Engineer: What surface does the binder cover on this target, the NIF system FeS cluster assembly NifU N-terminal domain-containing protein from Marfavirus?

The target sequence is: MKTVEIQRHIIAHVQVEVSNGYTQDLMIEVRGSTIFFRSRGKCTECNTMAAKAHAGKAINAAVALIPEMCDYERNEIGRLVLGLI

The starting nanobody is: DVQLVESGGGLVQPGGSLRLSCAASGRTSSSNPTGWFRQAPGKEREFVVAIIRNVTIDDAVSLEGRFTISRDNAKNTVYLQINSLRPEDTAVYYCASKPTDDVDGIRDEDSFDYWGQGTLVTVSS

Co-folded model of the target and the binder:
Amino acid sequence: MKTVEIQRHIIAHVQVEVSNGYTQDLMIEVRGSTIFFRSRGKCTECNTMAAKAHAGKAINAAVALIPEMCDYERNEIGRLVLGLI
Amino acid sequence: DVQLVESGGGLVQPGGSLRLSCAASGRTSSSNPTGWFRQAPGKEREFVVAIIRNVTIDDAVSLEGRFTISRDNAKNTVYLQINSLRPEDTAVYYCASKPTDDVDGIRDEDSFDYWGQGTLVTVSS
């Protein structure tokens, strides 16, 4: 039996390419109405409704952790978040 | 079109480990999601984990860090490593794929087009 009352808790683990074959781990965790981004021992967040309205909110939260991300990876993060929420 | 064949299921003791394989043939790429689902006796089939390109997606409640998905592109095969097996993990495990390149509906079995036959994992005390 599925119930709406139980918050779905989903995690995406991304190997973000930052330069010359190097990658940086990014964890994206959706918990209820909040999206948590974690990398290098730091955490940022944004609201799921805000990310649905403007994917740039989610992208900015991820870029704050990995500013080395190229435009391609930034766009892919936006697409990923929208598919998770 | 696409055919998926699971293997690696069997009988294991609690605390043991298994590695399941999902070999794909036909038109498939790492850009297409491959997911693992499982169905215990008398229960609905549930999402376990998925992989698409450089992204893995899990349900933190069901995983507790015990499930690891990986891919060998040369063999066109996706693996599910299950560690610290518990009796509650007893189920038929299915791999599935879909012809999209995004994560929309990744946890919803109805969004997947291709399914394997399943492989039985039994964890007995």
């Amino acid at each position: 039996m599925k119930t709406v009352e139980i918050q779905r808790h989903i995690i995406a683990h991304v190997q973000v390419e930052v330069s010359n074959g190097y990658t940086q781990d990014l964890m994206i965790e959706v918990r209820g109405s909040t999206i948590f981004f974690r990398s290098r021992g730091k955490c940022t967040e944004c609201n799921t409704m805000a990310a649905k309205a403007h994917a740039g909110k989610a992208i900015n939260a991820a870029v704050a952790l990995i500013p080395e991300m190229c435009d391609y990876e930034r766009n892919e993060i936006g697409r990923l978040v929208l598919g998770l929420i | 079109d696409v055919q998926l064949v699971e293997s690696g299921g069997g009988l294991v003791q609690p605390g043991g480990s298994l590695r399941l394989s999902c070999a794909a043939s036909g038109r498939t790429s790492s850009s297409n999601p491959t997911g693992w689902f499982r169905q215990a006796p008398g229960k609905e089939r549930e999402f376990v984990v998925a992989i698409i390109r450089n992204v893995t997606i899990d349900d933190a409640v069901s995983l507790e860090g015990r499930f690891t998905i990986s891919r060998d592109n040369a063999k066109n095969t996706v693996y599910l490593q299950i560690n610290s097996l518990r009796p509650e993990d007893t189920a038929v495990y299915y791999c599935a794929s879909k012809p999209t390149d995004d994560v929309d509906g990744i946890r919803d079995e109805d969004s997947f087009d291709y399914w394997g036959q399943g492989t039985l994992v039994t964890v007995s005390s």

Analyst: It covers a strand near the target's N-terminus, the loop leading into it, and a neighboring helical face. Binder CDR2 pairs backbone to backbone with target I11, H13 and Q15, while CDR3 reaches R79, L80 and G83 on the helix, plus R8 and I10. Numbering is sequential along each chain, not an antibody scheme. Every structure and outcome here is computed, with no binder made or assayed.

Engineer: Take binder edits D101→V and V103→W. D101 has a salt bridge and a backbone hydrogen bond to target R79, and V103 rests on L80 and G83.

Analyst: Predicted binding is weaker. W103 hydrogen-bonds to target E76 and lies against R79 and L80, but V101 makes no lasting contact, and binder I57 leaves I10. The tryptophan's gains may not repay the lost charge pair.

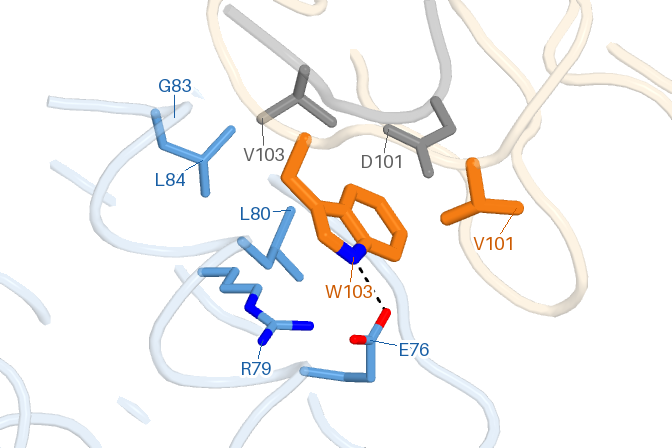
D101→V and V103→W near target E76, R79 and L80, with old side chains gray, new ones orange and target residues blue. Here and below, any dashes link polar atoms that lie close in one sampled model; the description keeps to bonds found in a majority of the models.

Engineer: What about I57→M with V103→Q? I57 sits against target I10, A12 and L84, and V103 against L80 and G83.

Analyst: The calculation strongly disfavors this mutant and cannot place it reliably. A flexible methionine and a polar glutamine may suit this nonpolar patch less well than branched hydrocarbons, though either edit could be responsible.

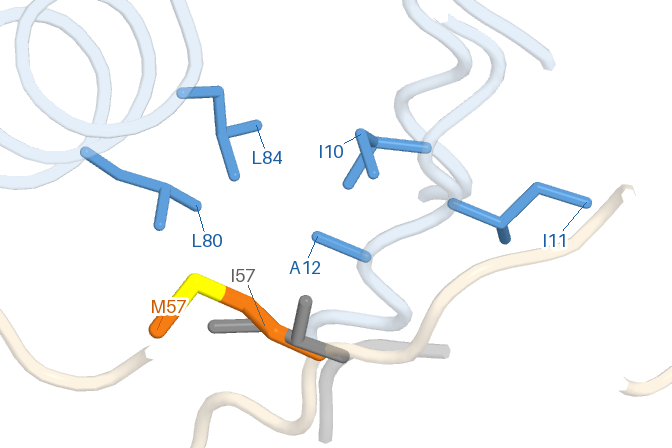
I57→M beside target I10, A12 and L84.

Engineer: Suppose I57→M comes with T56→F instead. T56 pairs through its backbone with target H13.

Analyst: By the model, it is far less likely to bind, and its position is uncertain. Changing adjacent residues may disturb the strand pairing, but there are no dependable contacts to confirm that.

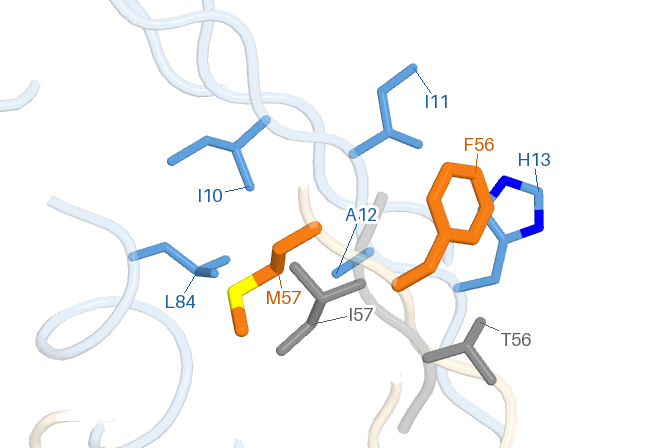
T56→F and I57→M near target A12, H13 and L84.

Engineer: How do V55→S and D59→E fare? V55 nestles against target V14 and L80, while D59 only grazes H9.

Analyst: Predicted binding is much weaker, with no trustworthy arrangement. Small, polar serine probably cannot replace valine between the target's strand and helix, although E59 may contribute too.

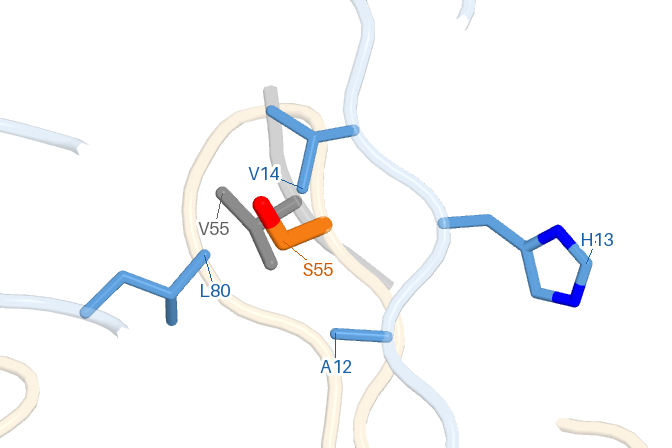
V55→S beside target V14 and L80.

Engineer: Consider T56→S and R107→N. T56 pairs with target H13, and R107 lies against I10 and the similarly charged R8.

Analyst: This mutant is heavily disfavored by the calculation, which settles on no clear binding mode. Serine lacks threonine's strand-favoring branch and asparagine has less reach than arginine, but both explanations are conjecture.

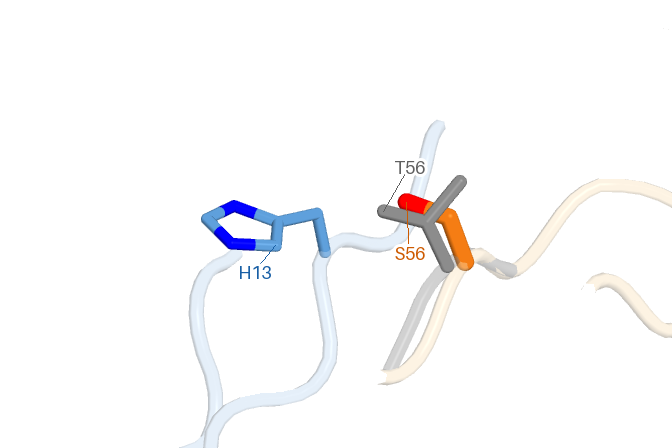
T56→S beside target H13.

Engineer: And T56→H with D58→T? Alongside T56's pairing with target H13, D58 hydrogen-bonds to H13 and pairs with the I11 backbone.

Analyst: The model rates binding far less likely and offers no convincing placement. Backbone bonds need no particular side chain in principle, so any effect on them is probably indirect, through strand shape.

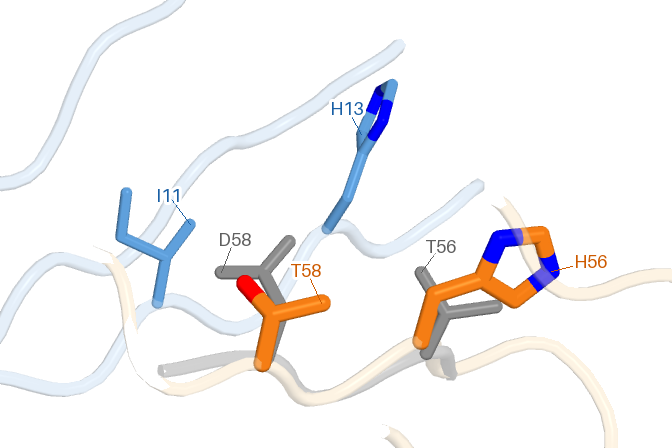
T56→H and D58→T opposite target I11 and H13.

Engineer: What happens with I57→V and D58→F? The old residues contact the target's I10 to H13 stretch, and I57 also reaches L84.

Analyst: Predicted binding weakens sharply, and the complex is poorly defined. Valine may underfill isoleucine's space, or the phenyl ring may be hard to accommodate.

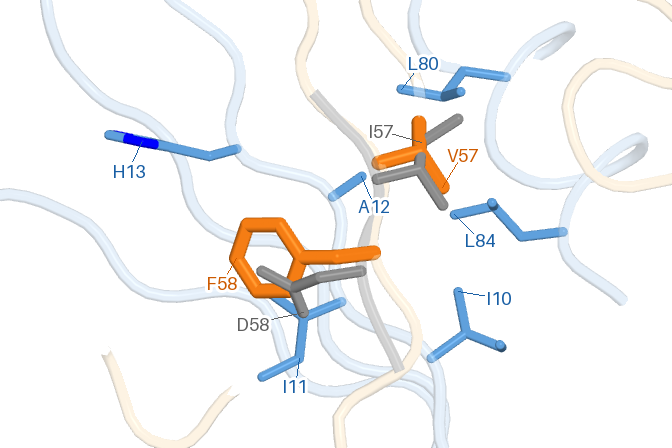
I57→V and D58→F near target I10, I11, A12, H13 and L84.

Engineer: Take D58→Q and R107→Q. D58 bonds to target I11 and H13, and R107 touches R8 and I10.

Analyst: The calculation favors this mutant, so it becomes the incumbent. Q58 gives up the H13 bond but keeps the backbone pairing and leans on I11. Q107 still touches I10. Removing the positive charge beside target R8 plausibly helps, though the edits are not separated.

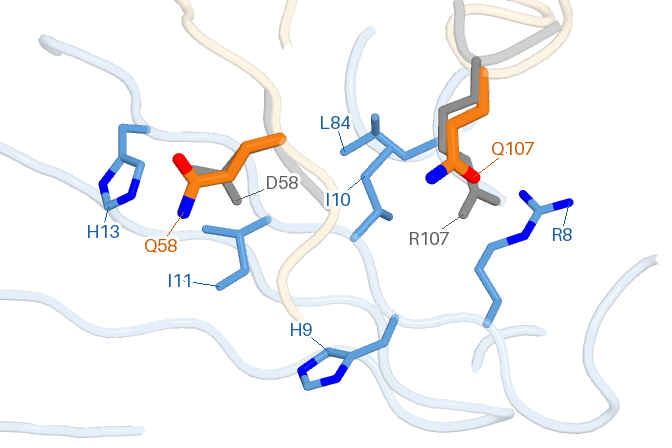
D58→Q and R107→Q near target R8, I10, I11 and H13.

Engineer: On that incumbent, what about T56→V and V103→P? T56 pairs with target H13, and V103 now covers L80, G83 and L84.

Analyst: Predicted binding is much weaker. V56 keeps the pairing, but P103 touches only L80. Binder D101 also loses its salt bridge to R79, and I57 slips off I10. Proline's constrained backbone may reshape CDR3, although V56 cannot be cleared.

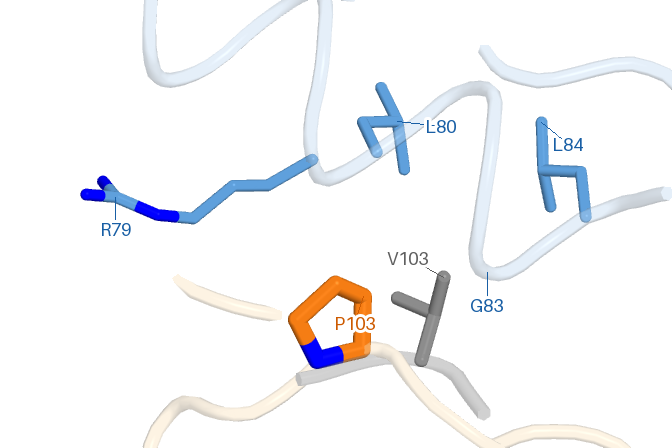
V103→P beside target R79, L80, G83 and L84.

Engineer: How about V55→Y and E109→W? V55 sits on target V14 and L80, whereas E109 has no persistent target contact.

Analyst: It is much less likely to bind, by the model, and no reliable complex emerges. Tyrosine may be too large for valine's niche, and W109 could affect CDR3 indirectly.

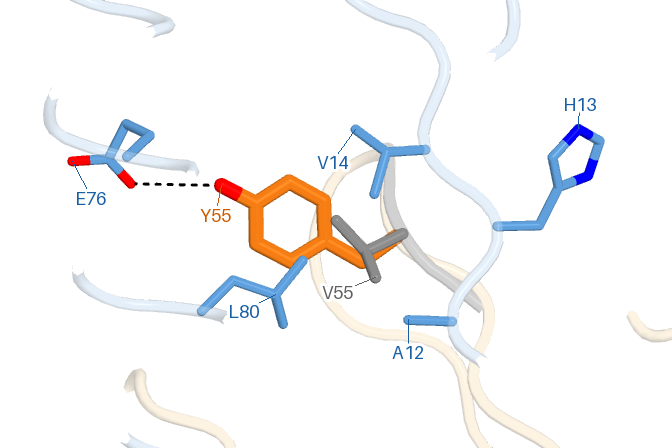
V55→Y near target V14, E76 and L80.

Engineer: Consider D104→Q and Q107→D. D104 just brushes target G83, and Q107 rests on I10.

Analyst: Predicted binding is stronger, and both edits enter the incumbent. D107 forms a salt bridge with target R8, while Q104 still only brushes G83. Binder I57 loses contact with I10. The new charge pair is the likeliest reason, though a contribution from Q104 remains possible.

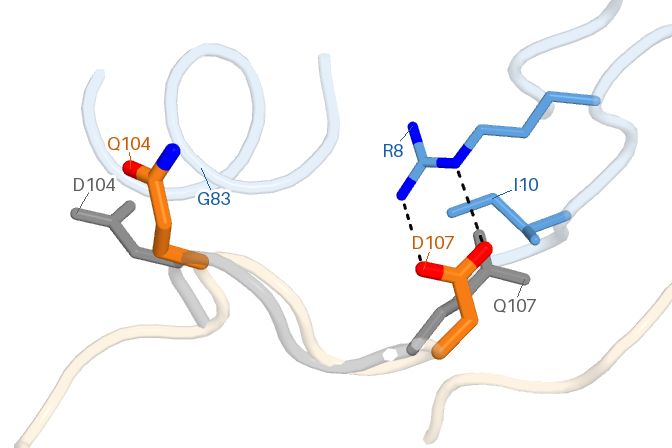
D104→Q and Q107→D near target R8, I10 and G83.

Engineer: What about Q58→G and D59→Y? Q58 pairs with and leans on target I11, and D59 scarcely meets H9.

Analyst: The model makes this mutant more likely to bind, and it takes over as incumbent. G58 preserves the backbone pairing, Y59 lies against target I10, and binder framework residues L63 and E64 now touch I11. Glycine may make room for them while the tyrosine ring covers a nonpolar side chain.

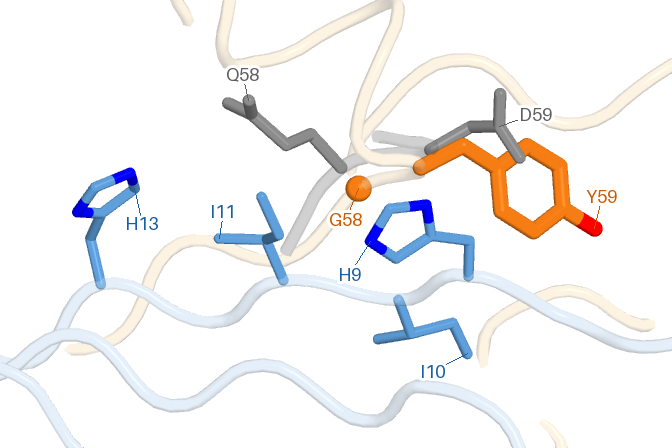
Q58→G and D59→Y along target H9, I10 and I11.

Engineer: Take V55→Q with I57→M. V55 contacts target V14 and L80, and I57 contacts A12 and L84.

Analyst: The calculation strongly disfavors it and leaves its placement in doubt. Both edits replace branched nonpolar residues with longer, flexible ones, which probably fit poorly between strand and helix.

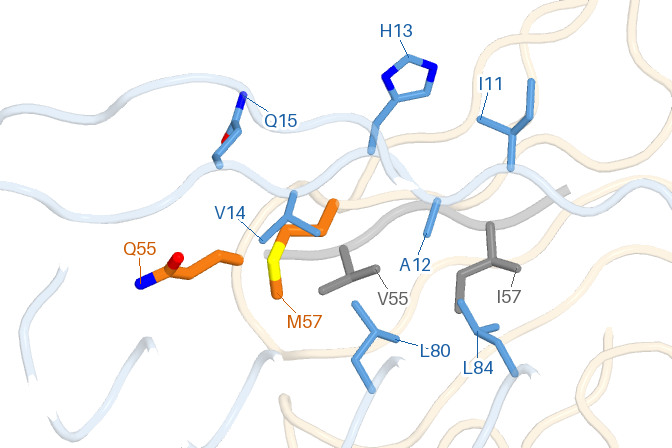
V55→Q and I57→M, overlaid on the incumbent's pose, near target A12, V14, L80 and L84.

Engineer: How do N54→D and D107→E fare? N54 bonds to the target's Q15 backbone through both its own backbone and its side chain. D107 has the salt bridge to R8.

Analyst: Predicted binding falls steeply. D54 keeps only the backbone pairing, as expected of a side chain lacking asparagine's hydrogen-bond donor. E107 lies on I10, and binder E46 bridges to R8 instead. The lost donor or the longer acid could each explain the drop.

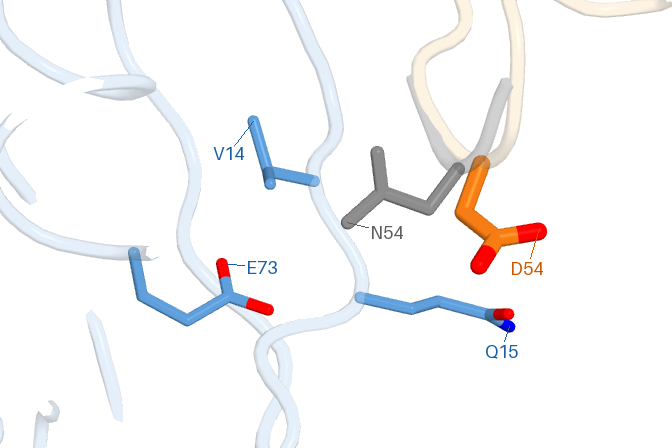
N54→D near target V14, Q15 and E73.

Engineer: And R53→I with D107→R? R53, which starts out bridged to target E76, only skims Y72 and E76 in the incumbent. D107 pairs with R8.

Analyst: Binding is far less likely, by the model, and the binder shifts. I53 has no stable contact. R107 touches I10 and hydrogen-bonds to the L84 backbone, leaving R8 to binder E46. Meanwhile D101 loses its backbone bond to R79, and V103 leaves L84. Reversing the charge near R8 may displace CDR3, though I53 could share the blame.

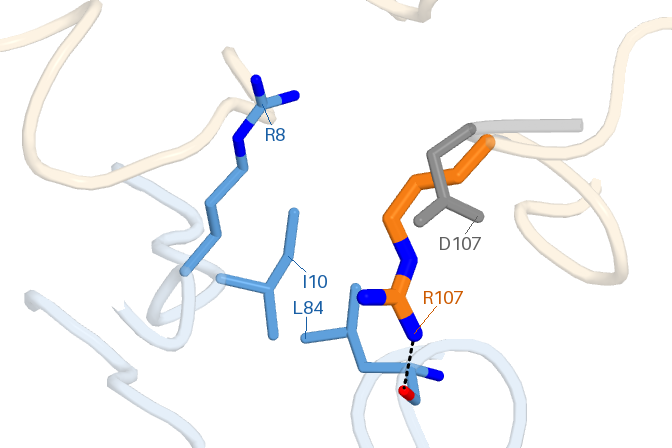
D107→R near target R8, I10 and L84.

Engineer: Suppose G58→T and Y59→F. G58 pairs with the target's I11 backbone, and Y59 covers I10.

Analyst: This mutant is disfavored by the calculation. Both contacts survive, but binder E64 no longer reaches I11. Threonine may obstruct that approach, though the contacts do not reveal whether tyrosine's hydroxyl matters.

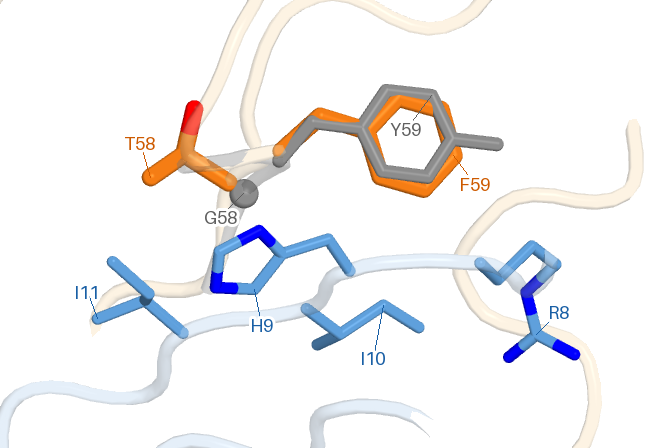
G58→T and Y59→F along target H9, I10 and I11.

Engineer: What about N54→Y and D101→L? N54 bonds to the target's Q15 backbone, and D101 holds R79 by a salt bridge and a backbone bond.

Analyst: Predicted binding is far weaker. Y54 only skirts H13, V14 and Q15, L101 hardly reaches R79, and binder A60 no longer rests against H9. Losing polar anchors on both strand and helix probably loosens the whole interface.

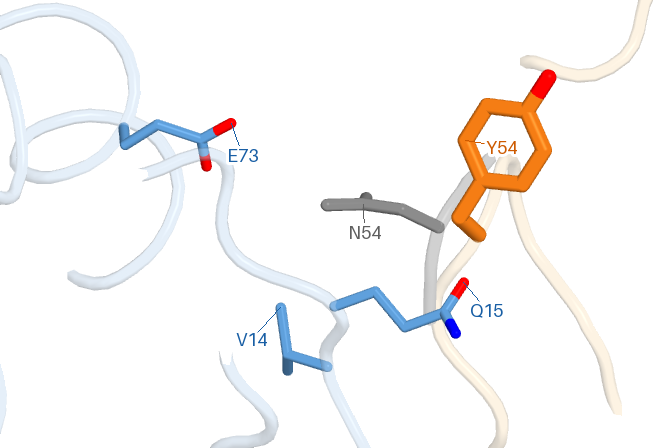
N54→Y near target V14, Q15 and E73.

Engineer: Which design comes out best overall?

Analyst: The incumbent, which differs from the start by D58→G, D59→Y, D104→Q and R107→D. Its predicted binding is much stronger than the starting design's, and its interface is modelled with confidence.

Its sequence is: DVQLVESGGGLVQPGGSLRLSCAASGRTSSSNPTGWFRQAPGKEREFVVAIIRNVTIGYAVSLEGRFTISRDNAKNTVYLQINSLRPEDTAVYYCASKPTDDVQGIDDEDSFDYWGQGTLVTVSS

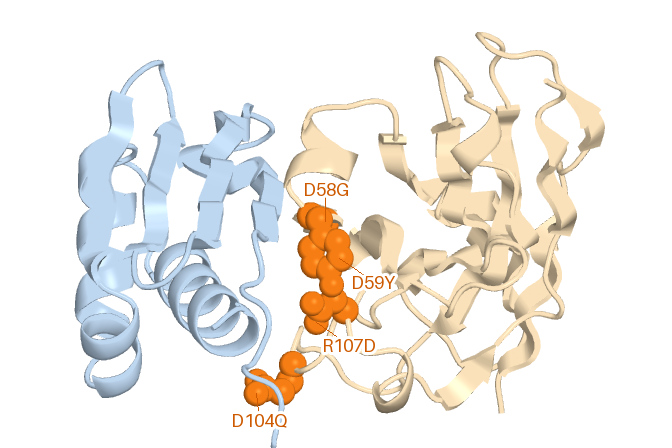
The final complex, with the target pale blue, the binder pale orange and side chains that differ from the start as orange spheres.

Engineer: So what does this target want from a binder?

Analyst: The predictions favor a binder strand running along the target's edge, with N54, T56, G58 and A60 pairing with the backbones of target Q15, H13, I11 and H9. They favor an asparagine donor at binder position 54, threonine at 56, glycine at 58 to leave space around I11, and tyrosine at 59 over I10.

Branched nonpolar side chains suit the hydrophobic patch: binder V55 on target V14 and L80, I57 on A12 and L84, and V103 on L80, G83 and L84. Aspartates at binder 101 and 107 complement target R79 and R8.

The predictions argue against polar, bulky or flexible replacements on that patch, proline at 103, a nonpolar residue at 101, and positive charge facing R8. Because the edits come in pairs, these preferences are inferences rather than isolated effects.